Client: What is the target?

Consultant: An XRE-family helix-turn-helix protein from Anaerocolumna, a DNA-binding transcriptional regulator, possibly just one domain of it.

Client: And the site? Here are the starting sequences, numbered sequentially rather than by an antibody scheme.

Target: MENRVKHLRKVLNLSQKDFGDVLGLRPNTISSIETGKNTLTEQNIKMICGAFQINENWLRNGTGEMYRKPPEIDELTRVVNEIVKSEDVFAKRFLIAYWNLSKENRTVISDFIDKLANNK

Nanobody: QVQLVESGGGSVQAGGSLRLSCAASGSLSSFKSLAWFRQAPGKGREGVAVISLNTQYADAVKGRFTISQDNAKNTLYLQMNSLKPEDTAMYYCAANRGGFNIPLKFWAKLMKYWGQGTQVTVSS

Modelled complex:
Amino acid sequence: MENRVKHLRKVLNLSQKDFGDVLGLRPNTISSIETGKNTLTEQNIKMICGAFQINENWLRNGTGEMYRKPPEIDELTRVVNEIVKSEDVFAKRFLIAYWNLSKENRTVISDFIDKLANNK
Amino acid sequence: QVQLVESGGGSVQAGGSLRLSCAASGSLSSFKSLAWFRQAPGKGREGVAVISLNTQYADAVKGRFTISQDNAKNTLYLQMNSLKPEDTAMYYCAANRGGFNIPLKFWAKLMKYWGQGTQVTVSS
């Protein structure tokens, strides 16, 4: 965990002082955390992950991706998984057919849908 | 090398409006954080507005300034309405590829790319 805190700070290109300032911690507290002299509290972990959008599993255990996914990607992933698990054959076939279209043909479809939405 | 270039600065009477633009040499949509800063003569650089995981404004500009991004035009905007003499400053756009949830006052330390600035002068 200590080396991942230092790794995060280095990737962000922040000094211990600047990193501490963002988190409301003194530079010597950051130094002590990075050297293992102080343990990370639960509050420290949540502040780091919230401020920099870090996955807690990565910070705690080194597992998974370092950065959280944007909320819109999470919603897309949820909807796609629901469609895949469903018995809705049409929804599955629509996704496959639409994505297999050329960019030009996808534009034709999106323009058509826009016209329907605007015309009643 | 990413270059940011501001435009739209100039002189205006108090109560007037200006719109600043910031063009990027690469795709503006590749940046998860975009911001405007300003620096008045003899003062430190301060954050004006940021688009990241949320949109934030300095208290002094809330309700008067609007930050917006147009990816089709590859341009970041700052619409400045009801301008006051204290808005006189050099205005800079800035960017970071990462998105963060931090208070506005800390964003200057995180910005990786900076423009050279455009002057805004508001006369009484």

Consultant: The site includes the target's helical residues V11, L12, D18, D21, V22, A51 and F52, and loop residues L14, Q53, Y67 and P70. All structures and binding changes here are computed, not measured. The starting nanobody, our first baseline, has no reliable docked position.

Client: True or false: the nanobody's CDR3 mutant I102L/K109R would outperform the baseline.

Consultant: False, it is predicted to underperform. Both substitutions are conservative, keeping a hydrophobe and a positive charge, but neither design docks convincingly, so contacts cannot explain the loss.

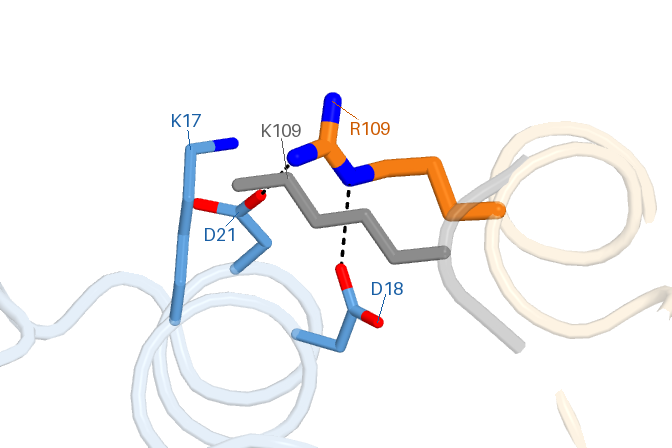
K109R near target K17, D18 and D21, with the old side chain gray, the new one orange and target residues blue. Throughout, dashed lines are the polar contacts of just the one model drawn; a bond that most other predictions lack is treated as absent in the text.

Client: Does I102L/K112S strengthen binding?

Consultant: No, predicted binding weakens. Leucine moves a branch point and serine removes a CDR3 charge. With placement still uncertain, either could be responsible.

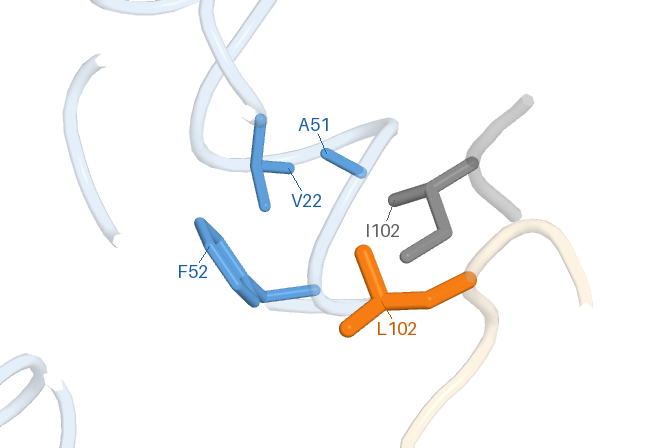
I102L with target V22, A51 and F52.

Client: Should F106H/K112D, also in CDR3, bind worse than the baseline?

Consultant: Yes, worse in the predictions. One ring becomes smaller and more polar, and a charge reverses, but there is no dependable interface to interpret.

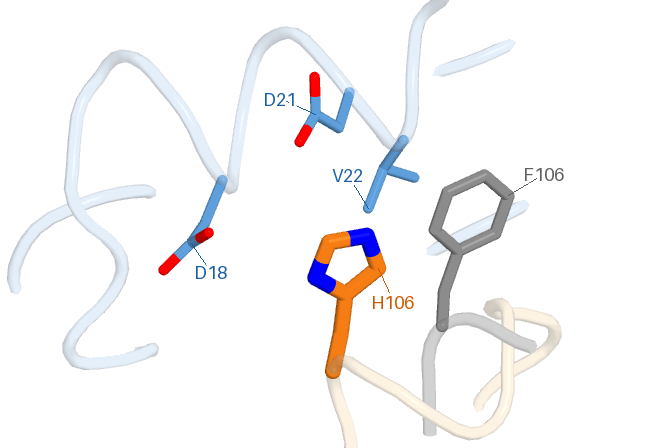
F106H with target D18, D21 and V22.

Client: True or false: L53S/K109Y would beat the baseline.

Consultant: False, it is expected to fall behind. CDR2 loses a hydrophobe and CDR3 trades a charge for a ring, without settling the pose.

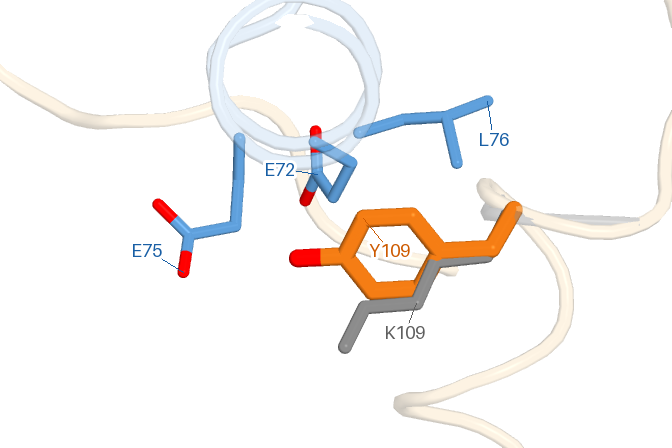
K109Y with target E72, E75 and L76, the old binder overlaid on the new pose.

Client: Does L53E/I102F tighten the hold?

Consultant: No, the modelled hold loosens. This puts an acid in CDR2 and more bulk in CDR3, neither with identifiable partners.

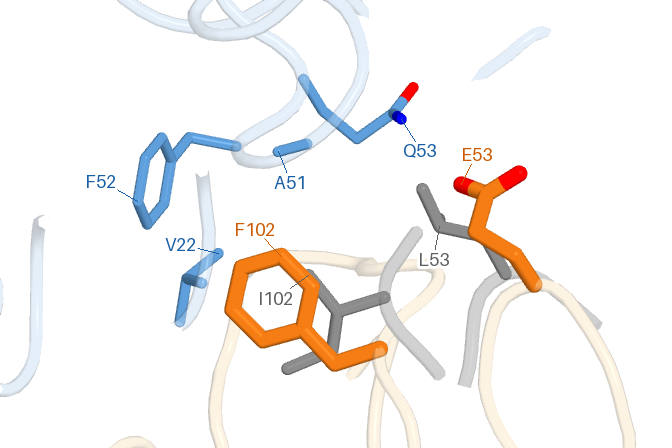
I102F/L53E with target V22, A51, F52 and Q53.

Client: Should we expect worse binding from F100L/F106I?

Consultant: No, predicted binding is about the same. Two CDR3 rings become aliphatic, but a tie between poorly placed designs says little about those rings.

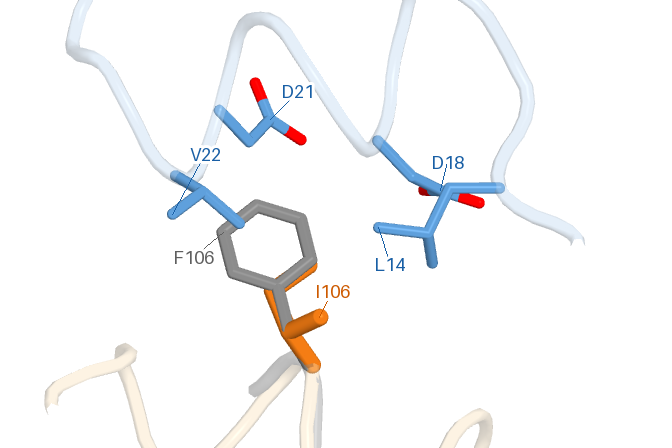
F106I with target L14, D18, D21 and V22, the old binder overlaid on the new pose.

Client: True or false: I102L/F106L would do better than the baseline.

Consultant: False, it is computed to do worse, again without trustworthy contacts. Every mutant carrying I102L has lost ground, though always with a second substitution.

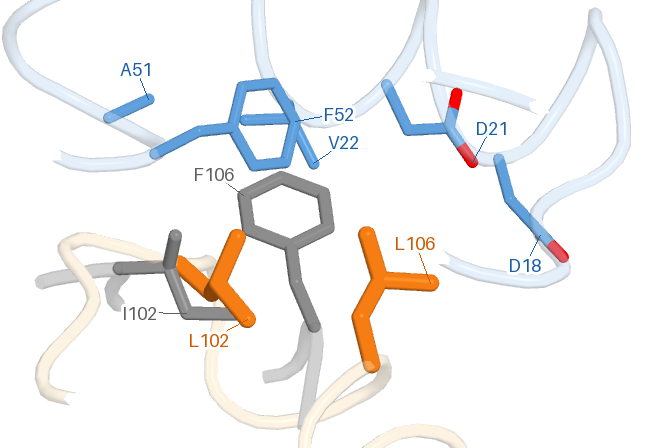
I102L/F106L with target D18, D21, V22, A51 and F52.

Client: Does I102M/L110R improve binding?

Consultant: No, it is predicted to weaken it. CDR3 gains a flexible methionine and swaps a hydrophobe for a charge. The docking remains too uncertain to say which matters.

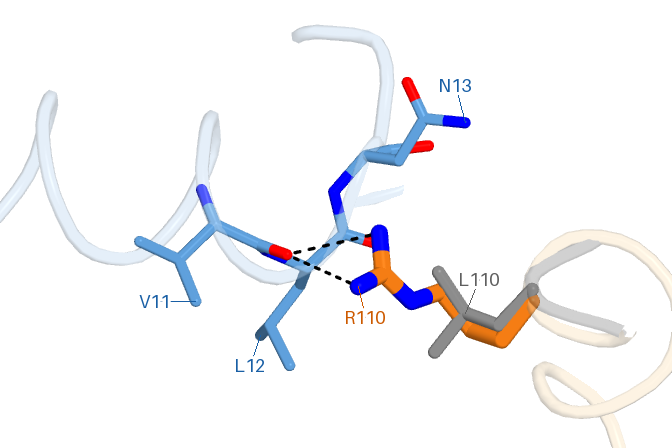
L110R with target V11, L12 and N13, the old binder overlaid on the new pose.

Client: Would N101D/F106H bind worse?

Consultant: No, it should roughly match the baseline in the predictions. An added CDR3 acid and a more polar ring leave the placement unresolved.

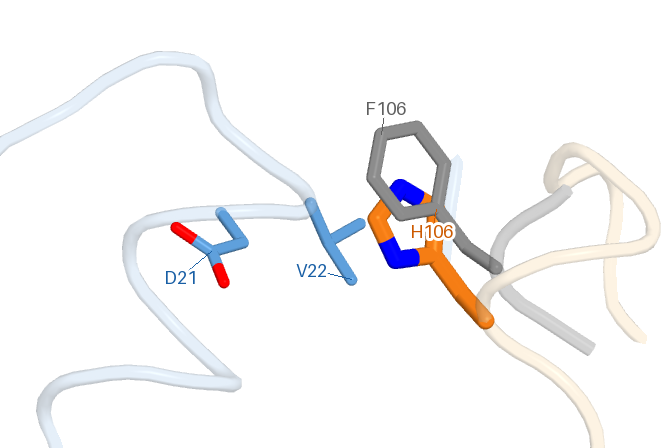
F106H with target D21 and V22.

Client: True or false: F100V/I102F would outdo the baseline.

Consultant: False, modelled binding drops. The aromatic ring effectively moves two places along CDR3, and no credible pose emerges to show why that hurts.

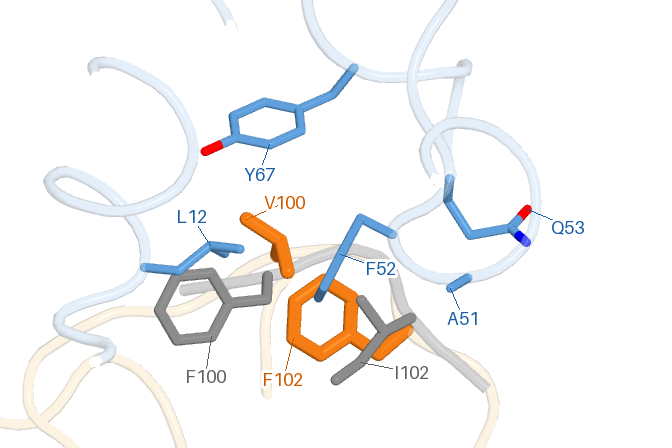
I102F/F100V with target L12, A51, F52, Q53 and Y67, the old binder overlaid on the new pose.

Client: Does F106H/W107Y strengthen the hold?

Consultant: Yes, predicted binding strengthens, and this becomes the baseline. The nanobody now has a defined pose, with H106 against target D21 and V22. Histidine plausibly suits that half-polar, half-greasy spot. Y107 has no lasting target contact, yet F106H brought no gain with its earlier partners, so the credit belongs to the pair.

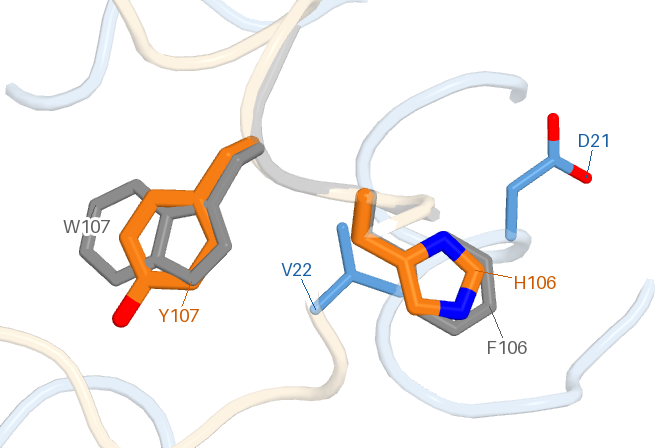
F106H/W107Y with target D21 and V22, the old binder overlaid on the new pose.

Client: Should I51E/L53S, in CDR2, bind worse than this baseline?

Consultant: No, it is predicted to be about level, so the baseline stays. Binder position 51 makes no steady contact either way. Binder L53 rests on target Q53, whereas the shorter serine only grazes it, and the pose shifts. That packing seems dispensable here.

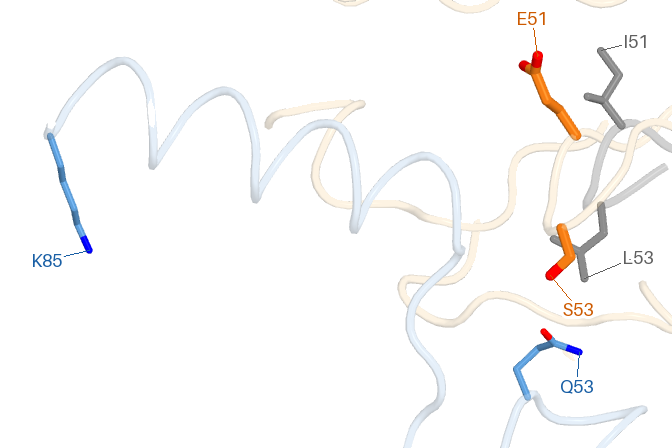
L53S/I51E with target Q53 and K85.

Client: True or false: G99F/F100E would outperform the baseline.

Consultant: False, it is predicted to be far worse. In the baseline, G99 brushes target Q53 and F100 lies against target L12 and F52. The mutant loses its reliable pose. An acid is probably costly on that hydrophobic patch, though the bulk at 99 may also interfere.

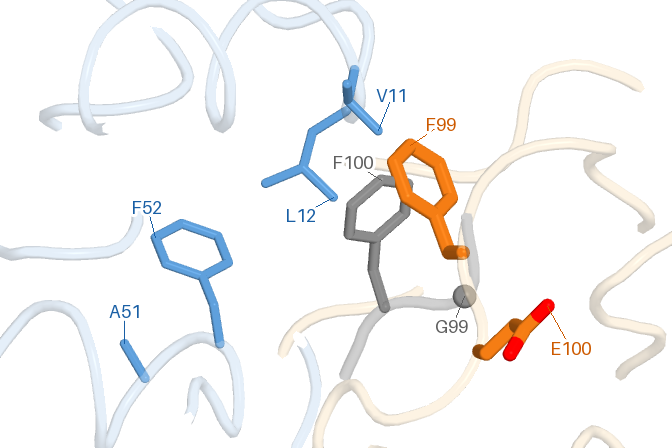
G99F/F100E with target V11, L12, A51 and F52.

Client: Does N54S/K112V strengthen binding?

Consultant: No, computed binding falls sharply, and the pose becomes uncertain. N54 in CDR2 has no steady target contact, while K112 hydrogen-bonds to the backbone of target L12. Valine's side chain cannot do that, which makes it the likelier cause, though it is not isolated.

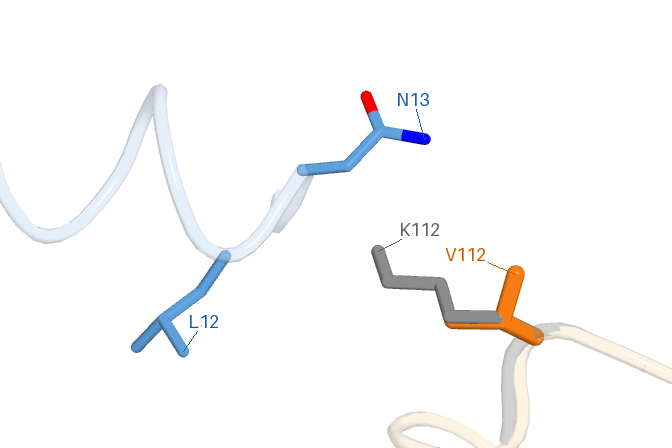
K112V with target L12 and N13, the mutant overlaid on the earlier pose.

Client: Should K32R/G98L bind worse?

Consultant: No, it is predicted to bind far better and becomes the baseline. Neither K32 in CDR1 nor G98 in CDR3 held a steady contact. Now the pose shifts, R32 lies against target P70 and L98 against target Y67. Arginine's long side chain and leucine's hydrocarbon can both cover rings, so added packing probably helps, although their shares are unknown.

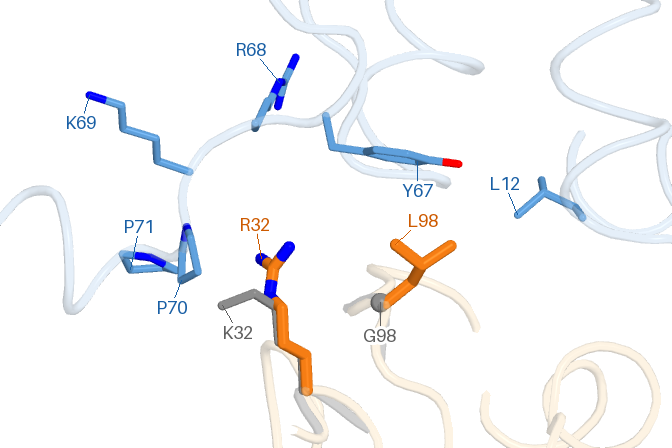
K32R/G98L with target L12, Y67, R68, K69, P70 and P71, the old binder overlaid on the new pose.

Client: True or false: I102M/K109I would improve on that baseline.

Consultant: False, it is expected to bind less well. M102 keeps isoleucine's contacts with target V22 and A51 and adds F52. I109 touches target L14 and D18 but forfeits lysine's salt bridge to D18. Binder H106 also loses its packing on target D21, and binder L110 on target L12. The new hydrophobic contacts apparently do not repay those losses.

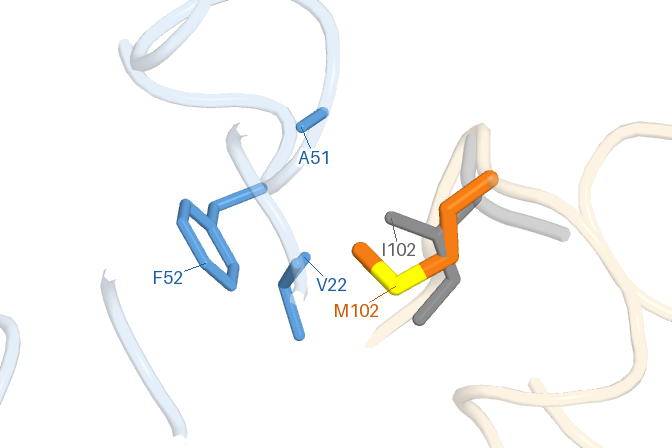
I102M with target V22, A51 and F52.

Client: Does G99P/P103Q make binding stronger?

Consultant: Yes, it strengthens predicted binding, and both substitutions carry forward. G99 only skims target F52 and Q53, whereas P99 sits firmly against Q53 and may stiffen CDR3. Position 103 has no steady contact before or after, but removing its proline could alter the loop too.

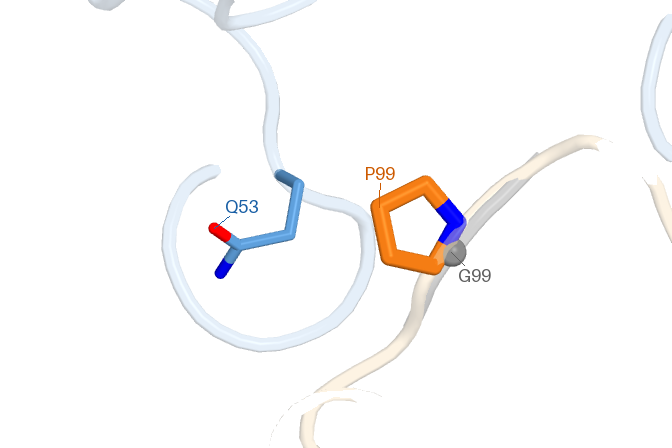
G99P with target Q53.

Client: Would L53I/F100Y bind worse than the baseline?

Consultant: No, the two are predicted to tie, so it is not adopted. Binder I53 meets target Q53 as leucine does, and Y100 covers target L12 and F52 as phenylalanine does. Similar shapes seem to do the same job.

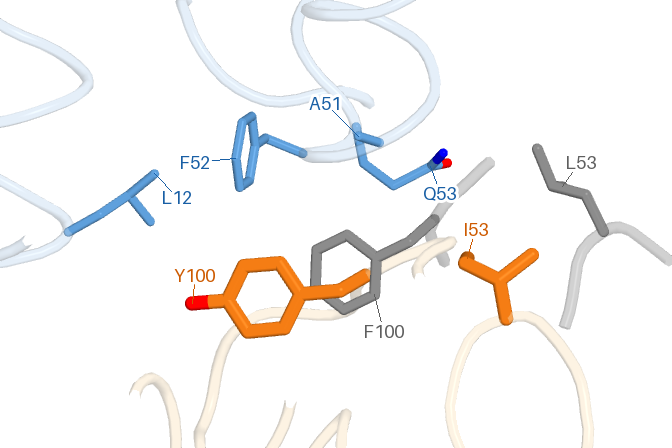
F100Y/L53I with target L12, A51, F52 and Q53.

Client: Which design is best overall?

Consultant: K32R/G98L/G99P/P103Q/F106H/W107Y, which has a confidently modelled interface and is predicted to bind far better than the start.

Its sequence: QVQLVESGGGSVQAGGSLRLSCAASGSLSSFRSLAWFRQAPGKGREGVAVISLNTQYADAVKGRFTISQDNAKNTLYLQMNSLKPEDTAMYYCAANRLPFNIQLKHYAKLMKYWGQGTQVTVSS

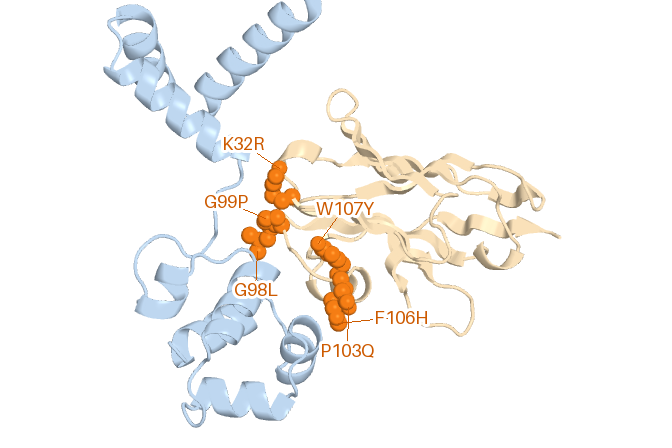
The whole final complex, target pale blue and binder pale orange, with side chains that differ from the start as orange spheres.

Client: So what does this target want from a binder?

Consultant: The predictions favor a CDR3 with a hydrophobic center: an aromatic at 100 on target L12 and F52, isoleucine at 102 on target V22 and A51, and leucine at 110 on target L12 and L14. Binder N101 adds a backbone-to-backbone hydrogen bond with target A51.

Beside the acids, they favor polar partners: binder K109 forms a salt bridge with target D18, and binder H106 hydrogen-bonds to the backbone of target D21. Binder R32, L98 and P99 extend the packing to target P70, Y67 and Q53, respectively, while binder position 53 looks more tolerant.

They disfavor an acid at 100, a charge at 110, and replacing I102, K109 or K112, although K112 is not among the final contacts. All substitutions came in pairs, so each of these warnings is an inference.